Antibody Fv variants against ribosomal protein bS6

The antibody Fv covers a β-sheet face and adjoining loops of small ribosomal subunit protein bS6 from Dictyoglomus turgidum, a surface mixing hydrophobic and charged side chains.

Target sequence: MRKYEIMCLISPELSEEDFKTLYEGIQQDIQNLGGEVQNVDVWGKRTLAYPVKKFTEGYYVVMNFLFPQTQLPEFERRLKLREKLLRYMITLLEKEE

Starting Fv: VH: EVQLVESGGGLVQPGGSLRLSCAASGFTSRYPIMNWVRQAPGKGLEWVGQIQLFLFFYTTHYAESVKGRFTISRDDSKNSLYLQMNSLKTEDTAVYYCARLDLSSMYVPLYWGQGTTVTVSS VL: DIVMTQTPLSLSVTPGQPASISCKSSQSLVDSLGVNQLNWVLQKPGQSPQRLIYEASKRDSGVPDRFSGSGSGTDFTLKISRVEAEDVGVYYCMQSLDGWTFGQGTKLEIK

A model of the two together, with the target as the first chain:
């Protein structure tokens, strides 16, 4: 189990309710693949520094989680199927604390 | 407790170069928007530019007065922000502040350093 | 290029009296989410700047409630209901819609 962080940029076309359903689905995928969500930081809708797929705004959520490294390919495969997940970035957190 | 500390100021001749640093400590956010702001002696505040991480790469935005001469960069492994100043002019003489917008949930606090002084003169 | 114009440029106030500072932008500061990207920044003598107000009317953490911001679009106002000695300094409005731009500053002094 390693410590990871994911930042998600989600389509502004979604209602706040559908936005919540989407990031809760990502949490479920983490859990179903043997991980544990430690923190969910909902930033909400923000303006973007540059357009992404012609959107000038989008929803942000950041999650910290423990996850088996061997399951990352399957997790990313599931993330890429989510059409309204416009971009994501997964960072391995080197831990000291 | 959070802290921003600028350094690298000094005396330099017109046409010269100088690199300023801003060291950050105590911050928990990994997604800051970092800004440089300057203040000429006896004058008001003037924005210089900003840098932020947008997904996989940094984006920068500069005031017209410094565009092409100044470059903002970051080194996240050192929690440091840099301002590379080239082709310096006497009107670049100022105290230079770094300023940090700390992206998080709903409230985005703005933090400032103490400043570092740059003097451009013959 | 967004231009920020402050009035007055200097203000001398008896302690306990109100103060008001006006800021006008050359274009609307309303972003795509309907938020006014207007800030008020104070620089006390010999100190670094500090933000007091963001989004036109929201106080930063630790800012006394005697400070209030109002306005929208292109016209904004900072009010201090009762000026205190520690309020001396230079007040700047700052747009944050497209980069940052500061007004010229308003120097507040105690009379």
């Amino acid at each position: 189990m390693r410590k990871y962080e994911i930042m998600c940029l989600i389509s502004p076309e979604l209602s706040e309710e559908d936005f919540k359903t989407l990031y809760e689905g990502i949490q479920q995928d983490i859990q179903n693949l043997g991980g544990e969500v430690q923190n969910v930081d909902v930033w909400g809708k923000r303006t973007l520094a540059y357009p992404v797929k012609k959107f000038t705004e989008g929803y942000y959520v950041v999650m910290n989680f423990l996850f088996p490294q061997t399951q990352l390919p399957e997790f990313e495969r599931r993330l890429k199927l989510r059409e309204k997940l416009l971009r994501y970035m997964i960072t391995l957190l080197e831990k000291e604390e | 407790e959070v802290q921003l500390v600028e350094s690298g100021g000094g005396l330099v001749q017109p046409g010269g170069s100088l690199r300023l640093s801003c060291a950050a400590s105590g911050f928990t956010s990994r997604y800051p928007i970092m800004n440089w702001v300057r203040q000429a002696p006896g004058k008001g505040l003037e924005w210089v530019g900003q840098i932020q991480l947008f997904l996989f790469f940094y984006t920068t935005h500069y005031a017209e007065s410094v565009k092409g001469r100044f470059t903002i960069s970051r080194d996240d492994s050192k929690n440091s922000l840099y301002l590379q100043m080239n082709s310096l002019k006497t009107e670049d003489t100022a105290v230079y502040y770094c300023a940090r917008l700390d992206l998080s949930s709903m409230y985005v606090p703005l933090y400032w350093g103490q400043g570092t002084t740059v003097t451009v003169s013959s | 290029d967004i231009v920020m114009t402050q009035t007055p440029l200097s203000l001398s106030v008896t302690p306990g009296q109100p103060a008001s500072i006006s800021c006008k932008s050359s274009q609307s500061l309303v972003d795509s989410l309907g938020v006014n990207q207007l800030n008020w920044v104070l620089q006390k003598p010999g100190q670094s700047p500090q933000r007091l107000i963001y989004e036109a009317s929201k106080r930063d953490s630790g800012v006394p409630d005697r400070f209030s911001g109002s306005g929208s679009g292109t016209d904004f106002t900072l009010k201090i209901s009762r000026v205190e000695a520690e309020d001396v300094g230079v007040y700047y409005c700052m747009q944050s819609l497209d980069g940052w731009t500061f007004g010229q500053g308003t120097k507040l002094e105690i009379k």

Every effect reported rests on a model's assessment of a predicted interface, so neither structures nor outcomes are measured. Numbering is sequential along each chain and follows no antibody scheme. Each step modifies, and is compared with, the parent sequence, meaning the best design so far.

Step 1. Heavy-chain arginine 30 to histidine, with light-chain aspartate 31 to asparagine, lowers predicted affinity. The arginine forms a salt bridge with target Glu5 and rests against target Leu93, while the aspartate grazes target Thr47. Losing the charge pair may matter, but the variant cannot be placed reliably. The starting Fv remains the parent sequence.

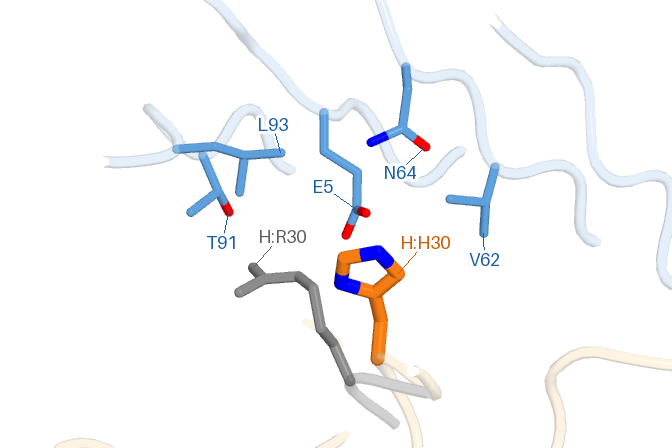
Heavy-chain arginine 30 (gray) to histidine (orange) is overlaid on the earlier pose, near target Glu5 and Leu93 (blue). Only one of the repeated predictions is pictured each time, with dashes for its possible hydrogen bonds; the text goes by what most predictions agree on, which may be fewer bonds.

Step 2. Heavy-chain serine 105 to glutamine and light-chain aspartate 31 to leucine have a strongly negative predicted effect. The serine makes a backbone hydrogen bond to target Arg46. The variant's binding geometry is too uncertain to explain the loss, and neither replacement is kept.

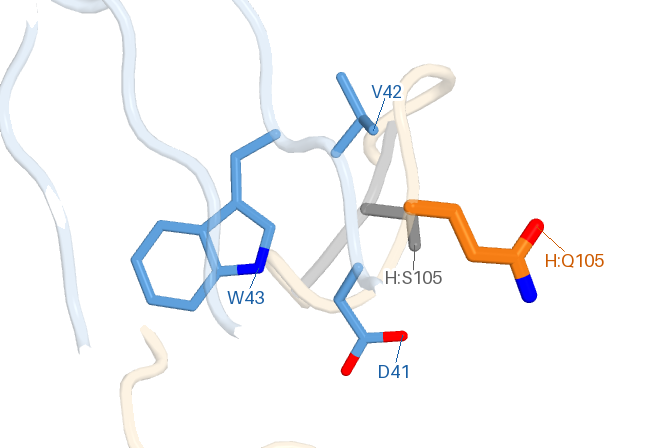
Heavy-chain serine 105 to glutamine appears beside target Asp41 and Trp43.

Step 3. Heavy-chain tyrosine 31 to valine and leucine 53 to asparagine leave predicted affinity about the same. Valine keeps the tyrosine's contacts with target Met7 and Trp43 but loses Val62, Met89 and the hydrogen bond to Glu5. Asparagine finds no stable partner. The Fv shifts, bringing heavy-chain Phe54 against target Arg87 and Met89, which may compensate. The parent sequence stands.

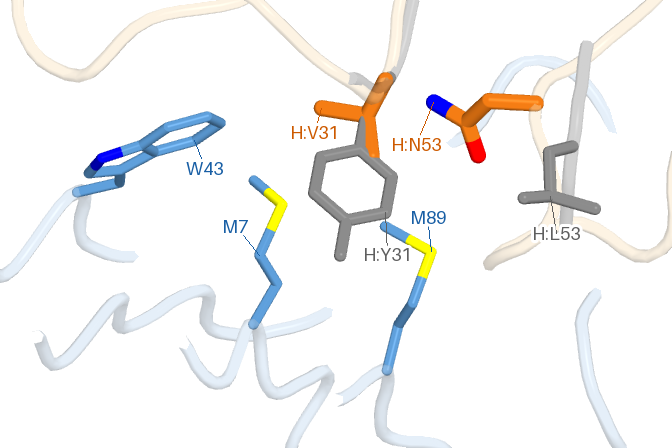
Heavy-chain tyrosine 31 to valine and leucine 53 to asparagine are overlaid in the new pose, near target Met7, Trp43 and Met89.

Step 4. With heavy-chain phenylalanine 54 to lysine, predicted affinity is much higher. The phenylalanine, in CDR-H2, lies against target Leu48, Ala49 and Val52, whereas lysine only brushes Met89. Neighboring heavy-chain Leu55, however, gains target Met7, Tyr88 and Met89, suggesting that the benefit comes from reseating the loop on the sheet. This variant becomes the parent sequence.

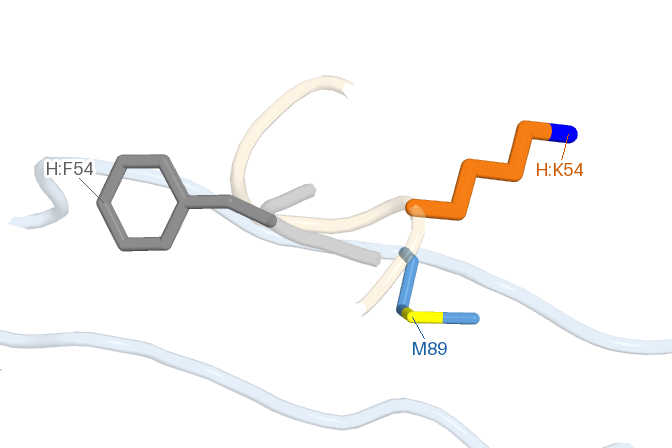
Heavy-chain phenylalanine 54 to lysine is overlaid in the new pose, beside target Met89.

Step 5. Heavy-chain tyrosine 31 to phenylalanine has an essentially neutral predicted effect. The ring still meets target Glu5, Met7, Trp43 and Val62, but the Met89 contact and the hydrogen bond to Glu5 disappear. The hydroxyl therefore seems dispensable. The replacement is not adopted.

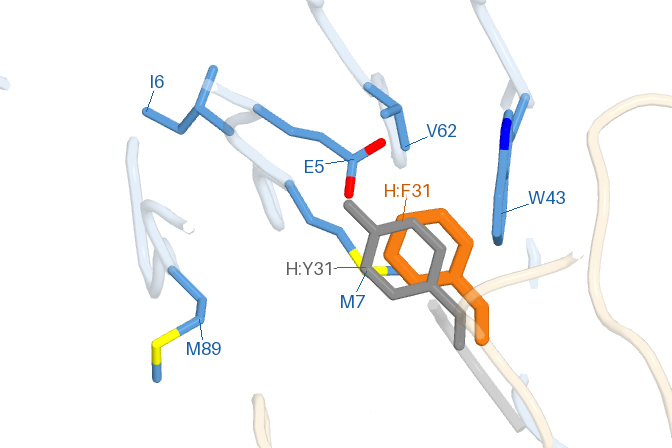
Heavy-chain tyrosine 31 to phenylalanine is shown with target Glu5, Met7 and Trp43.

Step 6. The predicted effect of heavy-chain glutamine 52 to valine and serine 105 to glutamate is negative. Both residues at position 52 merely skim target Ala49. Glutamate exchanges the serine's hydrogen bond to target Asp41 for a close approach of two negative charges, making repulsion a plausible cause. Both replacements are dropped.

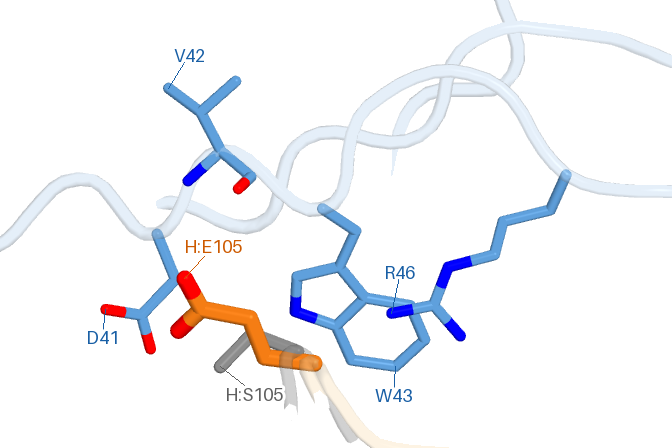
Heavy-chain serine 105 to glutamate appears near target Asp41, Trp43 and Arg46.

Step 7. Heavy-chain leucine 55 to valine, with light-chain serine 32 to threonine, gives lower predicted affinity. Threonine preserves the hydrogen bond to target Glu57. Valine retains the backbone hydrogen bond to target Arg87 but loses packing against Met7, Arg87 and Tyr88, probably because it is too short. The parent sequence is retained.

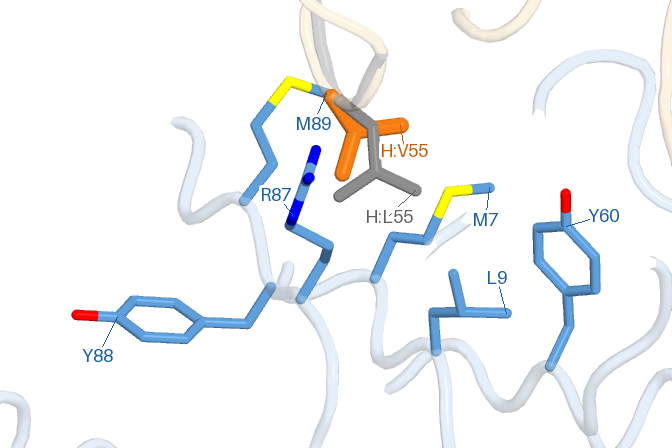
Heavy-chain leucine 55 to valine is drawn with target Met7, Arg87, Tyr88 and Met89.

Step 8. After heavy-chain phenylalanine 56 to tyrosine, predicted affinity is little changed. Phenylalanine contacts target Leu9, Leu48, Val52 and Tyr60. Tyrosine contacts Leu9 and Ala49 and hydrogen-bonds to Tyr60, apparently an even trade of packing for a polar interaction. Phenylalanine stays.

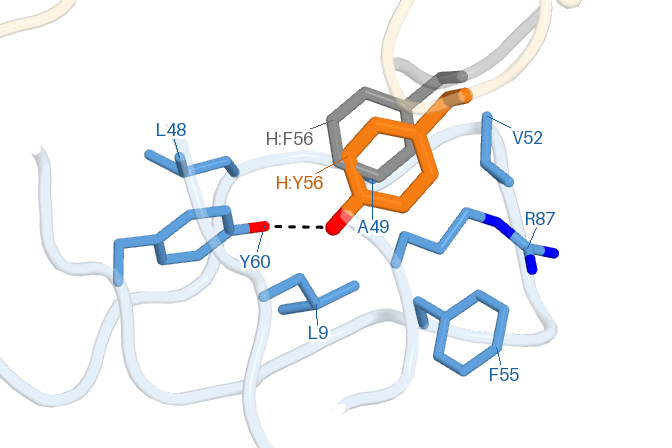
Heavy-chain phenylalanine 56 to tyrosine appears among target Leu9, Ala49 and Tyr60.

Step 9. Heavy-chain leucine 55 to lysine and leucine 103 to tyrosine sharply lower predicted affinity. Tyrosine keeps target Trp43 and adds Leu48. Lysine keeps target Met7 and Met89 but loses Tyr88 and Arg87, including the backbone hydrogen bond. A charge may be poorly accommodated in this largely hydrophobic site. Neither replacement carries forward.

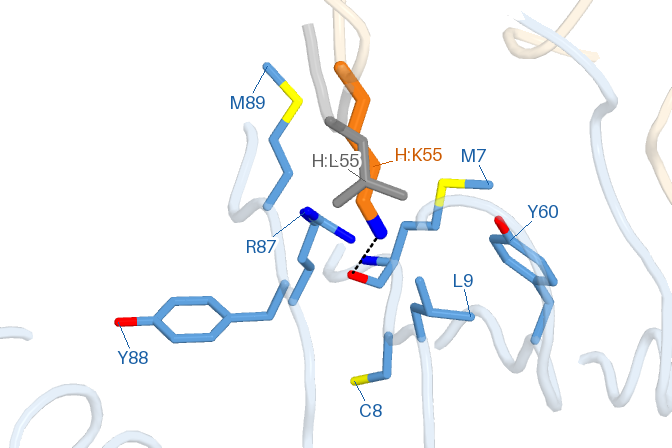
Heavy-chain leucine 55 to lysine is shown near target Met7, Arg87 and Met89.

Step 10. For heavy-chain leucine 53 to phenylalanine and methionine 106 to lysine, the predicted effect is positive. Leucine scarcely reaches target Met7, while the ring lies against both Met7 and Met89, whose flexible, sulfur-bearing side chains suit aromatic partners. Position 106 stays in marginal contact with target Arg46. The added packing may explain the gain, although the replacements are not tested separately. Both enter the parent sequence.

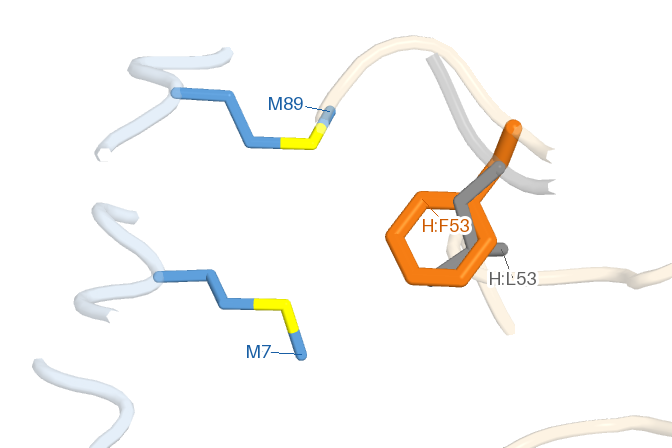
Heavy-chain leucine 53 to phenylalanine appears beside target Met7 and Met89.

Step 11. Heavy-chain leucine 55 to histidine and serine 104 to valine give much lower predicted affinity. The more polar histidine loses target Met89 and the backbone hydrogen bond to Arg87, and valine loses the serine's backbone hydrogen bond to target Arg46. Both CDR-H2 and CDR-H3 may thus be less well anchored. The variant is set aside.

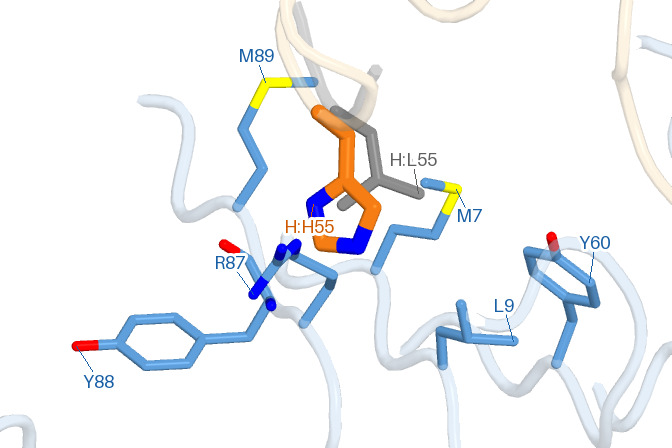
Heavy-chain leucine 55 to histidine is drawn with target Met7, Arg87 and Met89.

Step 12. With heavy-chain leucine 55 to tryptophan and phenylalanine 56 to glutamine, the predicted effect is strongly negative. Tryptophan loses packing against target Arg87 and Tyr88. Glutamine trades target Leu9 and Val52 for hydrogen bonds to the backbone of Ala49 and Tyr50, which seemingly cannot offset the combined loss of packing. The parent sequence is unchanged.

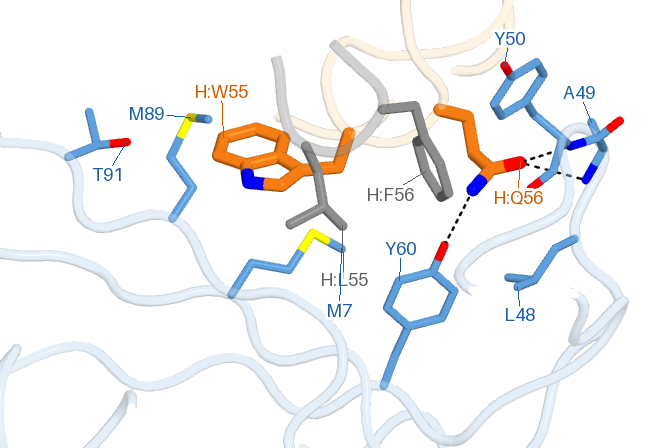
Heavy-chain leucine 55 to tryptophan and phenylalanine 56 to glutamine appear with target Met7, Ala49, Tyr50 and Met89.

Step 13. Heavy-chain phenylalanine 57 to aspartate and serine 104 to glycine raise predicted affinity. Where the ring leans on target Arg87, aspartate forms a salt bridge, and glycine preserves the backbone hydrogen bond to target Arg46. Charge pairing, greater loop flexibility or both could contribute. The pair joins the parent sequence.

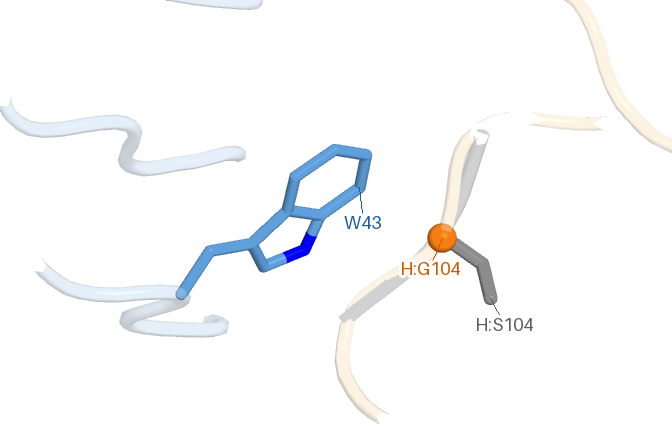
Heavy-chain serine 104 to glycine is shown beside target Trp43.

Step 14. Heavy-chain glutamine 52 to arginine, with light-chain leucine 33 to tyrosine, has a negative predicted effect. Arginine reaches target Pro51, and tyrosine keeps the leucine's partners, target Lys45, Arg46, Thr47 and Glu57. However, heavy-chain His61 loses target Tyr50, and light-chain Asp31 loses its hydrogen bond to target Thr47. The larger side chains may displace their neighbors, and neither is kept.

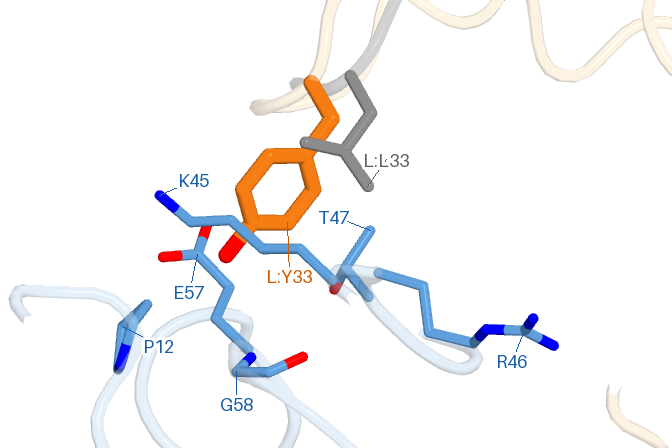
Light-chain leucine 33 to tyrosine appears near target Lys45, Arg46, Thr47 and Glu57.

Step 15. After heavy-chain glutamine 52 to leucine and leucine 55 to tryptophan, predicted affinity is far lower. Position 52 remains peripheral. Tryptophan keeps the leucine's contacts and adds target Leu9 and Tyr60, but heavy-chain Tyr31 and Phe53 both lose target Met89. Crowding is possible, though the contacts do not readily explain so large a decline. The parent sequence stands.

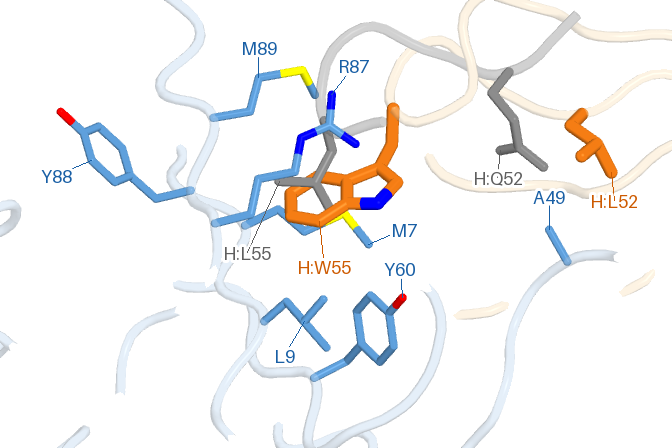
Heavy-chain leucine 55 to tryptophan and glutamine 52 to leucine are drawn with target Leu9, Ala49, Tyr60 and Met89.

The best design overall comes from step 13 and carries heavy-chain Phe53, Lys54, Asp57, Gly104 and Lys106. Its interface is confidently modelled, and its predicted affinity is much higher than that of the starting Fv.

Final Fv: VH: EVQLVESGGGLVQPGGSLRLSCAASGFTSRYPIMNWVRQAPGKGLEWVGQIQFKLFDYTTHYAESVKGRFTISRDDSKNSLYLQMNSLKTEDTAVYYCARLDLGSKYVPLYWGQGTTVTVSS VL: DIVMTQTPLSLSVTPGQPASISCKSSQSLVDSLGVNQLNWVLQKPGQSPQRLIYEASKRDSGVPDRFSGSGSGTDFTLKISRVEAEDVGVYYCMQSLDGWTFGQGTKLEIK

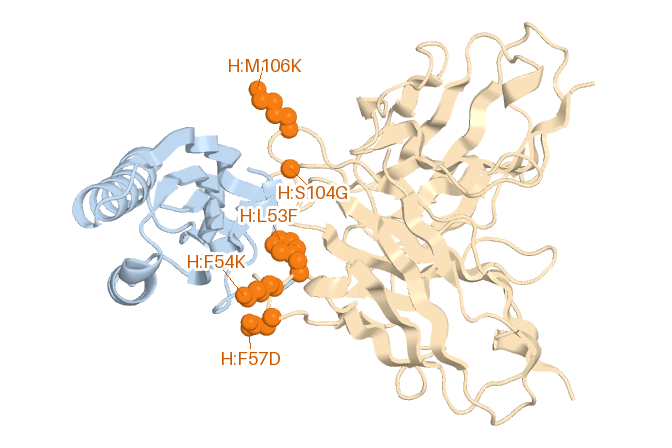
The final complex shows the target in pale blue, the Fv in pale orange and side chains differing from the start as orange spheres.

Against this target, the predictions favor hydrophobic coverage of Met7 and Met89. Heavy-chain Leu55 appears central, supported by heavy-chain Phe53 and Tyr31, although position 31 tolerates other hydrophobic residues. At heavy-chain position 54, lysine is strongly preferred to phenylalanine, the only gain isolated to one replacement. Either phenylalanine or tyrosine suits heavy-chain position 56, beside target Leu9 and Tyr60.

Around this core, the favored design pairs heavy-chain Arg30 with target Glu5 and heavy-chain Asp57 with target Arg87. Heavy-chain Leu103 covers target Trp43, small residues at heavy-chain positions 104 and 105 make backbone hydrogen bonds to target Arg46, and light-chain Asp31, Ser32 and Leu33 hold the edge around target Thr47 and Glu57. On the evidence of paired replacements, the predictions disfavor shorter, bulkier or polar residues at heavy-chain position 55, a negative charge beside target Asp41, and added bulk at heavy-chain position 52 together with light-chain position 33.